# Design review: a helical minibinder against a SnoaL-like protein

A phenylalanine in a surface loop marked this site on the target, a SnoaL-like domain-containing protein from Actinomycetes. The site also took in a helix bearing isoleucine and leucine side chains, an arginine-rich helix and a nonpolar patch on the strands.

Target sequence: MTDIHAQDLAARYIALWIEPDVESRRRAIQELWVEGGTHILQPPQEIREIAAGLGFDSTTLQAHGHDELDVRVTRSYERFVAPGQFTFRARGNAVRLHDIVKFDWEMVPVGGGEAVGSGLEVLVLDENGRITADYMFPGI

Starting binder: MEEEEEEEEEEISEKELKFIRKAISRIYRKNGSDSSRFPVFLPMLRFLLLEIAEKEGSEKKVKKLVKELYKELKKLKEEN

Structure prediction before any mutation:
Amino acid sequence: MTDIHAQDLAARYIALWIEPDVESRRRAIQELWVEGGTHILQPPQEIREIAAGLGFDSTTLQAHGHDELDVRVTRSYERFVAPGQFTFRARGNAVRLHDIVKFDWEMVPVGGGEAVGSGLEVLVLDENGRITADYMFPGI
Amino acid sequence: MEEEEEEEEEEISEKELKFIRKAISRIYRKNGSDSSRFPVFLPMLRFLLLEIAEKEGSEKKVKKLVKELYKELKKLKEEN
């Protein structure tokens, strides 16, 4: 029962990142995150090493509040989904522990085939099931 | 060209270019030369690195970094 709700959340979460309509993305963000909710992203180690070698002091990326979340999601959509070759899906392994939901997601070719990318999502929820903090760990 | 040789220590140096080339080559070998994931890795690298650089507020450095990164990525694609 609880895992079914976690799987539903994971599906709704991923649906945001592949949504082509700007207004629909904004509504999904407002429905998924509390006001002031966050999205914190740790790039894969290889990318962090490149950034560090180029002199960048911090390699985590943060978005605070619905406006910054909208920018983050829109940029990702335009870069990875809008071109039409790839999309994202939840892997179907979402589980909940207390106020935390975690699941894996995949970047996959639109026409089918092996995943070309993946990552881990960890969502911290309030008592109403809305995201207060989102930790994203993309892989290579 | 984005700038003239104003010459400064904050541009991508020869040492940094060698570092980037070595790092990208290592990642490429680790994932295989015909890996379906490599076409996604390059856009992801660019995307995340630009986001990091923009956060740091280094606009001039960001533009130069992106240009050098594309040069290196283009060379890697042509070699494979």

All structures and binding outcomes described here were computed by a predictive model, not measured.

At the start, the binder's first helix lay against target Glu46, Ile50 and Leu54, and its third helix also reached Leu54. The second helix supplied most of the interface, running from target Phe86, Met107 and Val116, past Ile47, Arg75 and Arg79, to the loop carrying Phe56.

## Along the second helix

Trial 1 combined M44N and I52V and was predicted to bind far worse than the starting design. Binder Met44 had rested against target Pro44, Ile47 and Phe80, and binder Ile52 against target Phe56, Thr59 and Leu61. A polar amide and a shorter branched side chain may both have covered these largely nonpolar surfaces less well. The variant could not be placed reliably, however, and neither mutation was tried alone.

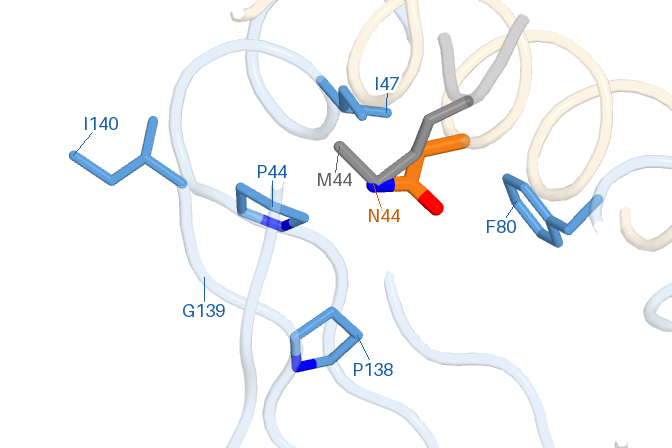
M44N beside target Pro44, Ile47 and Phe80, with the old side chain in gray, the new one in orange and target residues in blue. Dashes in these pictures mark polar contacts in a single prediction; the text counts only contacts that most of the models share.

R37Q, in trial 2, left predicted binding about the same. Binder Arg37 had leaned on target Ile140, which the glutamine only grazed, and binder Met44 lost touch with target Phe80. Neither contact seemed to matter much here, and the starting design was kept.

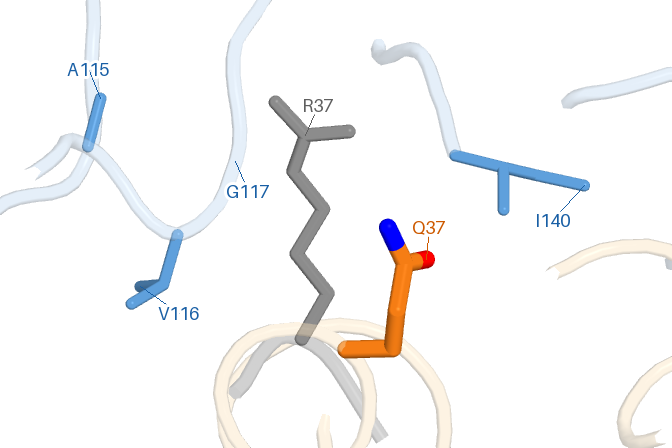
R37Q with target Ala115, Val116 and Ile140.

Trial 3 brought L45I, I52E and E56M, which together were predicted to weaken binding. Binder Leu45 had touched target Ile47 and Ile50, while binder Glu56 lay on target Phe56, close to the like charge of target Asp57. Methionine would remove that repulsion, but glutamate at binder position 52 would bring a charge against target Phe56 and Leu61. That was a plausible cost, although there was no dependable structure to confirm it.

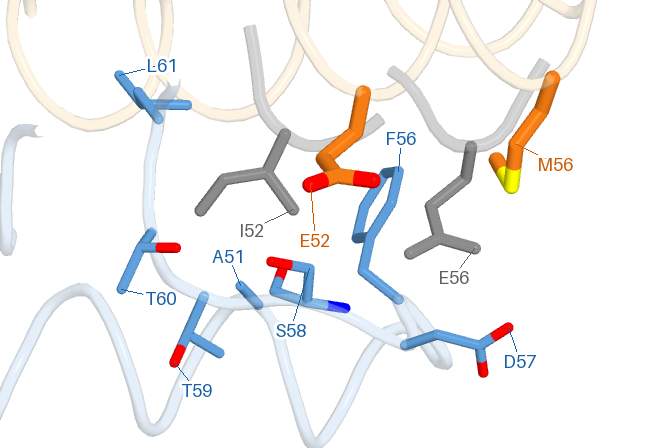
I52E and E56M with target Phe56, Asp57, Thr59 and Leu61.

## The target's Phe56 loop and the neighboring arginines

With P43T and K55M, the design in trial 4 was predicted to bind better. Binder Thr43 settled against target Arg79 and Phe80, which the proline had hardly reached. Binder Met55 exchanged the lysine's hydrogen bonds to target Ser58 and the Thr60 backbone for nonpolar contact with target Leu61, and binder Phe41 gained contact with target Glu46. Either removing a proline from the helix or adding packing could have helped. Both mutations were carried forward.

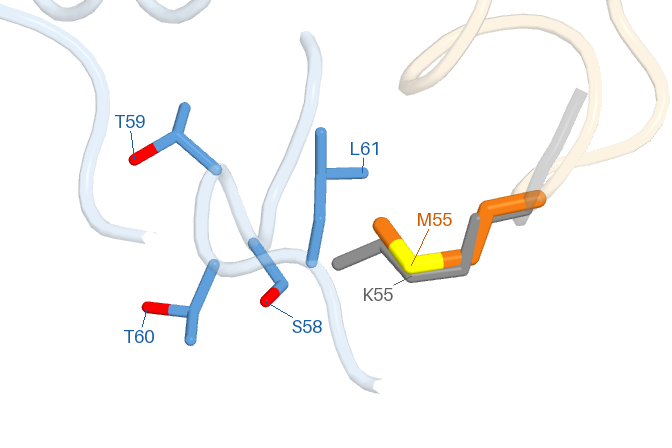
K55M with target Ser58, Thr59, Thr60 and Leu61.

Trial 5 added I27L, E51D and E56Y and was predicted to strengthen binding. Binder Tyr56 spread along the target loop over Phe56, Ser58, Thr59 and Thr60, hydrogen bonding to Ser58 and the Thr60 backbone. The glutamate had reached only Phe56 and the Ser58 backbone, so a ring with a hydroxyl seemed a closer match to this partly polar surface.

Binder Asp51 formed salt bridges with target Arg75 and Arg79, where glutamate had paired only with Arg75, and binder Leu27 met target Glu46 more fully than isoleucine had. Binder Arg46 also ceased to sit near the like charge of target Arg79. The credit could not be divided, and all three mutations entered the best design so far.

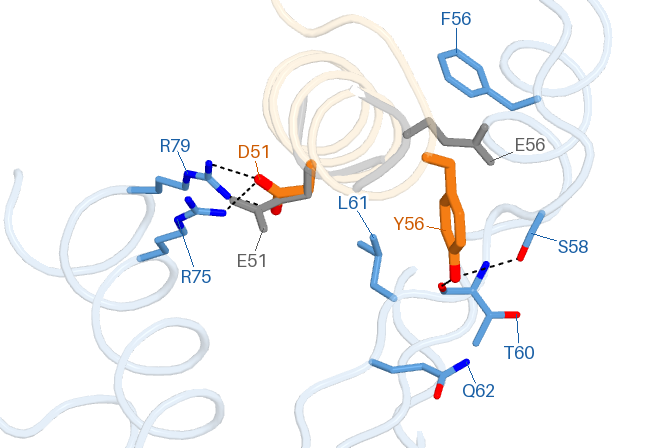
E56Y and E51D with target Phe56, Ser58, Thr60, Arg75 and Arg79.

In trial 6, R37Q, F47Q and G57I were predicted to weaken binding greatly. Binder Arg37 had by then been touching target Val116 and hydrogen bonding to the Ala115 backbone. Binder Phe47 had lain along target Arg79, and binder Gly57 had brushed target Phe56. The variant's position was uncertain. Since R37Q had been neutral earlier, suspicion fell on the lost aromatic ring or on a branched residue replacing a flexible loop glycine.

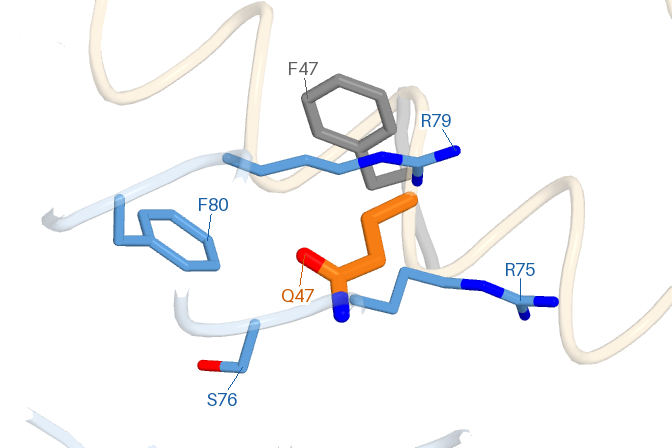
F47Q with target Arg75, Ser76, Arg79 and Phe80.

The trial 7 variant, carrying F19V, R37Y and Y56L, was predicted to bind far worse. Binder Phe19 had covered target Ile50, Gly53 and Leu54, a span that valine would struggle to match. Leucine at binder position 56 had no hydroxyl to offer the target loop, and tyrosine at 37 may have disturbed the bond to target Ala115. No trustworthy complex emerged to distinguish these explanations.

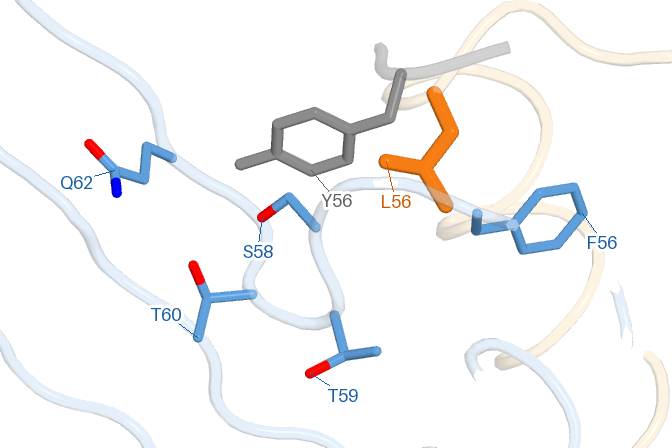
Y56L with target Phe56, Ser58, Thr59 and Thr60.

## The target's Ile47 to Leu54 face

F19M, R26K and L65I made up trial 8, and the result was predicted to bind worse. Binder Met19 kept target Ile50 and Gly53 but lost Leu54. Binder Lys26 gave up the arginine's faint contact with target Glu49, while binder Ile65 still met target Leu54. A flat ring may cover the helix surface around a glycine better than a flexible chain does, though the other mutations could also have contributed.

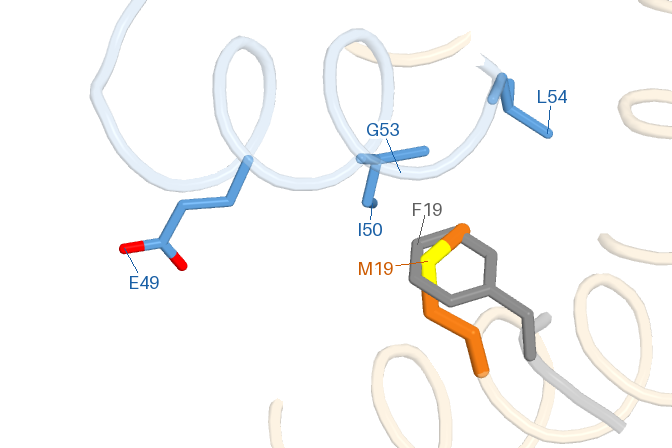
F19M with target Glu49, Ile50, Gly53 and Leu54.

Trial 9 introduced S36Y, F47Y and L49Y and was predicted to weaken binding sharply. Binder Leu49 had fitted against target Ile50 and Ala51, binder Phe47 had met target Arg79, and binder Ser36 had skimmed target Val116. Each replacement added bulk, so crowding was possible, but the modelled placement was too doubtful to show it.

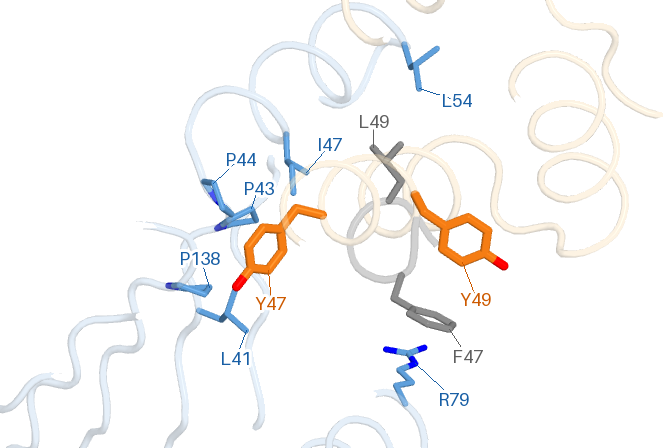
L49Y and F47Y, laid onto the earlier design's pose, with target Ile47, Leu54 and Arg79.

## The target's strand patch and arginine pair

Trial 10, with V40I, D51E and L65I, was predicted to bind worse than the best design so far. Binder Ile40 retained the valine's partners, target Phe86, Met107 and Val116, and binder Ile65 stayed on target Leu54. Binder Glu51 kept the salt bridge to target Arg75 but lost the one to Arg79, which again lay near binder Arg46. Poorer charge pairing was a likely contributor, though it was not isolated.

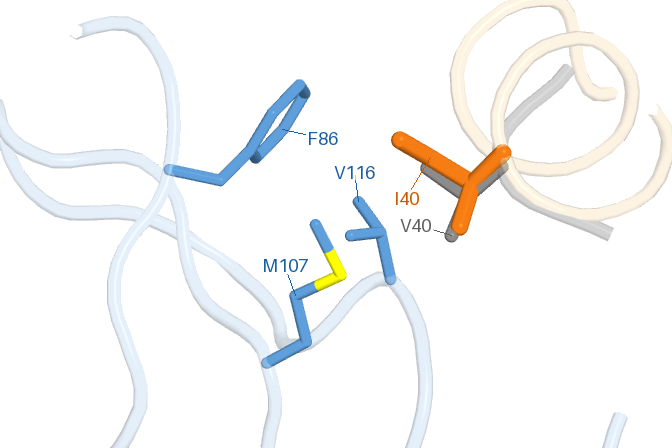
V40I with target Phe86, Met107 and Val116.

D51L and V62L, in trial 11, were predicted to weaken binding by a wide margin. The binder adopted a different pose, with its Leu51 against target Ala51 and Phe56. Binder position 62 left target Phe56 and ended up just within reach of target Arg79. Leucine cannot form the aspartate's salt bridges, which may have helped orient the helix.

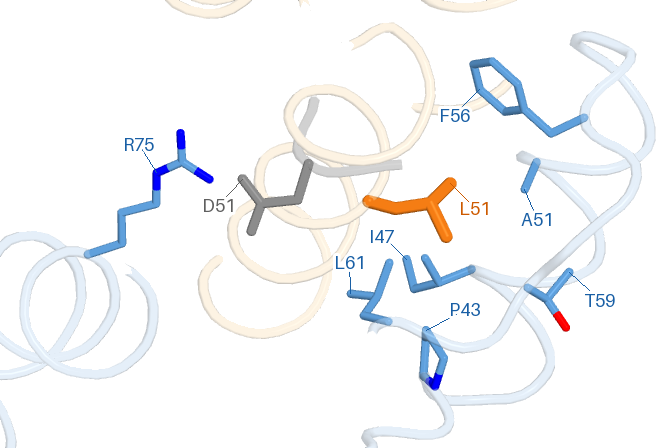
D51L with target Ala51, Phe56, Leu61 and Arg75.

Trial 12 joined D51I, A53D and L65N in a design that was predicted to bind worse. The pose changed here too. Binder Ile51 lay among target Pro43, Ile47, Ala51 and Leu61, and binder Asn65 had no lasting partner. Binder position 53, formerly on target Phe56, now touched target Arg75 and formed a salt bridge with Arg79. This suggested that the arginines favored a nearby carboxylate, even one supplied from another position.

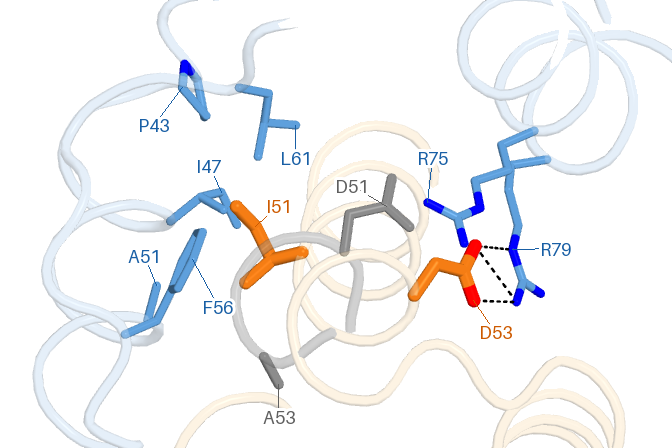
D51I and A53D with target Ile47, Phe56, Leu61, Arg75 and Arg79.

On its own in trial 13, V40G was predicted to weaken binding severely. Glycine scarcely reached target Phe86, Met107 and Val116, where the valine had nestled. Binder Arg37 also lost its hydrogen bond to target Ala115, and binder Phe41 shifted from target Pro44 and Ile47 toward Ile140. The patch apparently needed a nonpolar side chain, and glycine may also have loosened the binder's helix.

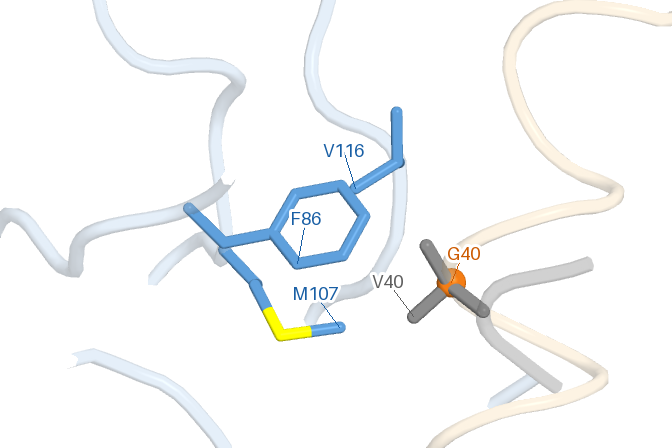
V40G with target Phe86, Met107 and Val116.

## The binder's flanking helices

Trial 14 made the single mutation L65A and was predicted to bind far better. Alanine still touched target Leu54. That residue gained contact with binder Glu16 and a hydrogen bond from binder Lys61 to its backbone, while losing binder Phe19. A small, helix-friendly nonpolar group may have let the first and third helices close around Leu54, which the larger isoleucine and polar asparagine had shown no sign of doing. L65A was carried forward.

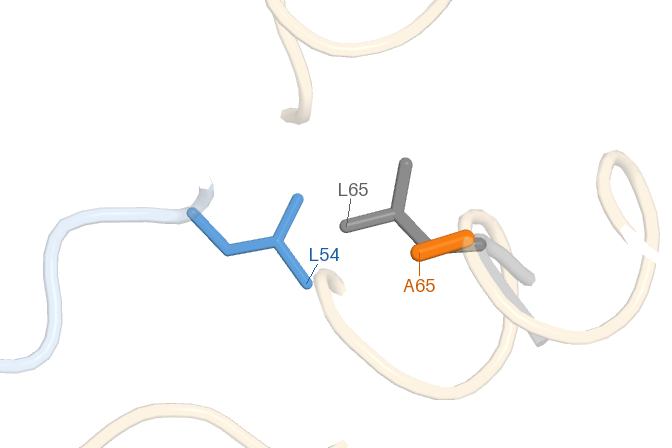
L65A with target Leu54.

L27F, in trial 15, gave a design predicted to bind far worse. Binder Leu27 had only lightly met target Glu46 and Ile50 in the best design so far, whereas phenylalanine pressed against target Glu46 and Ile140. The contacts did not explain the loss, although a bulky ring beside a carboxylate may have been unfavorable.

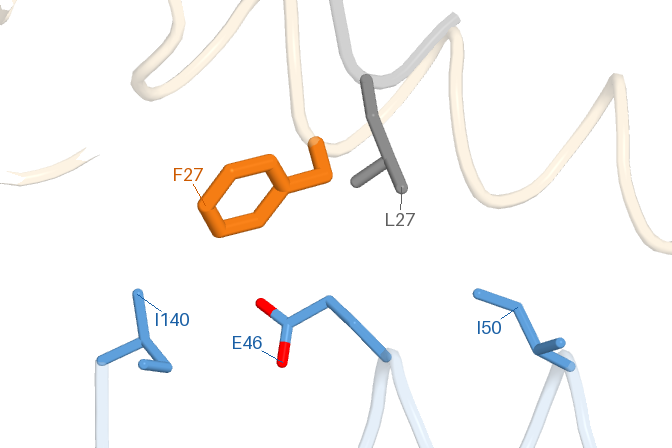
L27F with target Glu46, Ile50 and Ile140.

Trial 16 paired L27V with D51E and was predicted to weaken binding greatly. Binder Val27 made no consistent contact with the target. As in trial 10, binder Glu51 lost the salt bridge to target Arg79, and binder Arg46 came close to that arginine. The repetition suggested that the shorter aspartate placed its charge better, though the valine could have shared the blame.

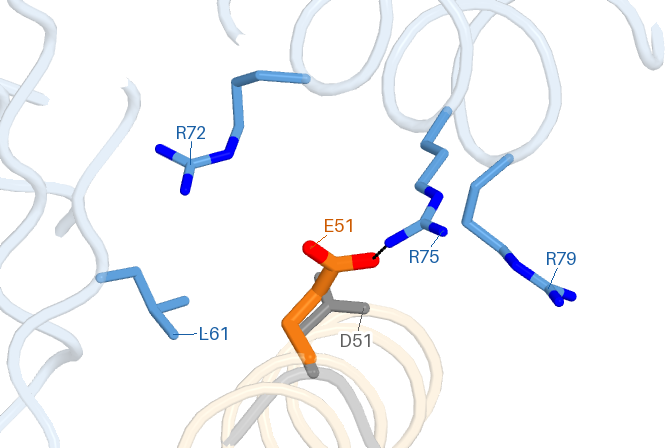
D51E with target Leu61, Arg72, Arg75 and Arg79.

## The end and middle of the second helix

Predicted binding was essentially unchanged by R37K in trial 17. Lysine lay against target Val116 as arginine had. Together with the glutamine in trial 2, this implied that binder position 37 tolerated different long, polar side chains. Arginine was retained.

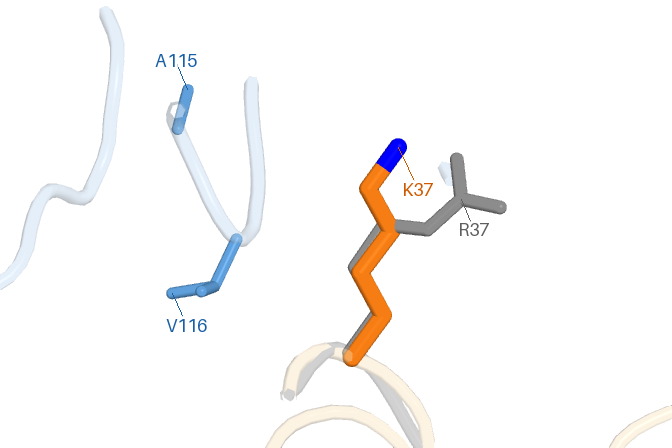
R37K with target Ala115 and Val116.

In trial 18, L48Y was predicted to strengthen binding. Binder Leu48 had touched target Pro43 and Ile47. Tyrosine kept both and extended to target Leu41, Pro44, Leu61 and Pro138. Aromatic rings sit well against prolines, and this one probably filled a nonpolar hollow that leucine had only partly occupied. No hydrogen bond appeared for its hydroxyl. The mutation was kept.

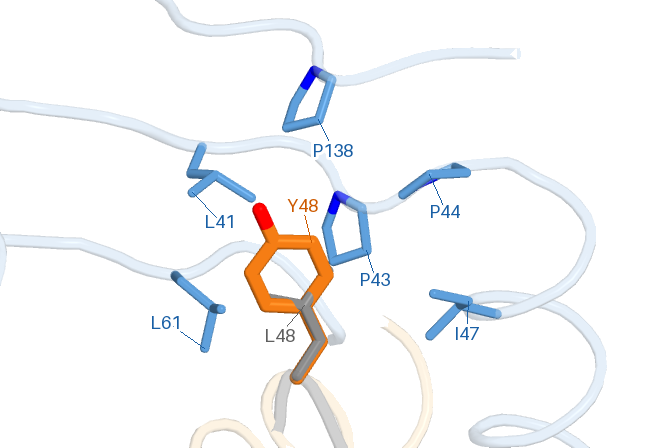
L48Y with target Leu41, Pro43, Pro44, Ile47, Leu61 and Pro138.

## The whole interface

The best design overall came from trial 18 and carried I27L, P43T, L48Y, E51D, K55M, E56Y and L65A. It was predicted to bind far better than the starting design, with a confidently modelled interface.

Final binder: MEEEEEEEEEEISEKELKFIRKAISRLYRKNGSDSSRFPVFLTMLRFYLLDIAEMYGSEKKVKKAVKELYKELKKLKEEN

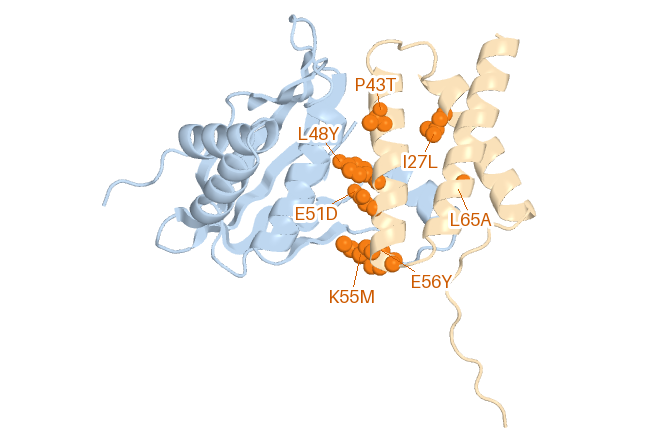
The whole final complex, with the target in pale blue, the binder in pale orange and the side chains that differ from the start as orange spheres.

The predictions favored a largely nonpolar second helix, with binder Val40 on the target's Phe86, Met107 and Val116 patch and binder Tyr48 among the target prolines. On the third helix they favored a small alanine at position 65, facing target Leu54. Single mutations supported each of these choices.

Combined mutations pointed less firmly to binder Asp51 between target Arg75 and Arg79, binder Tyr56 along the target's Phe56 loop, binder Met55 on target Leu61 and binder Thr43 on target Phe80. They also argued for keeping binder Phe19, Met44, Phe47, Leu49 and Ile52. Binder position 37 accepted arginine, lysine or glutamine.

The predictions disfavored glycine at binder position 40 and phenylalanine in place of Leu27. They also went against designs with glutamate or a nonpolar residue at 51, valine at 27, or a polar replacement at 44, 47 or 52. Added bulk was favored where the target appeared to leave room for it, and extra contact alone did not guarantee better predicted binding.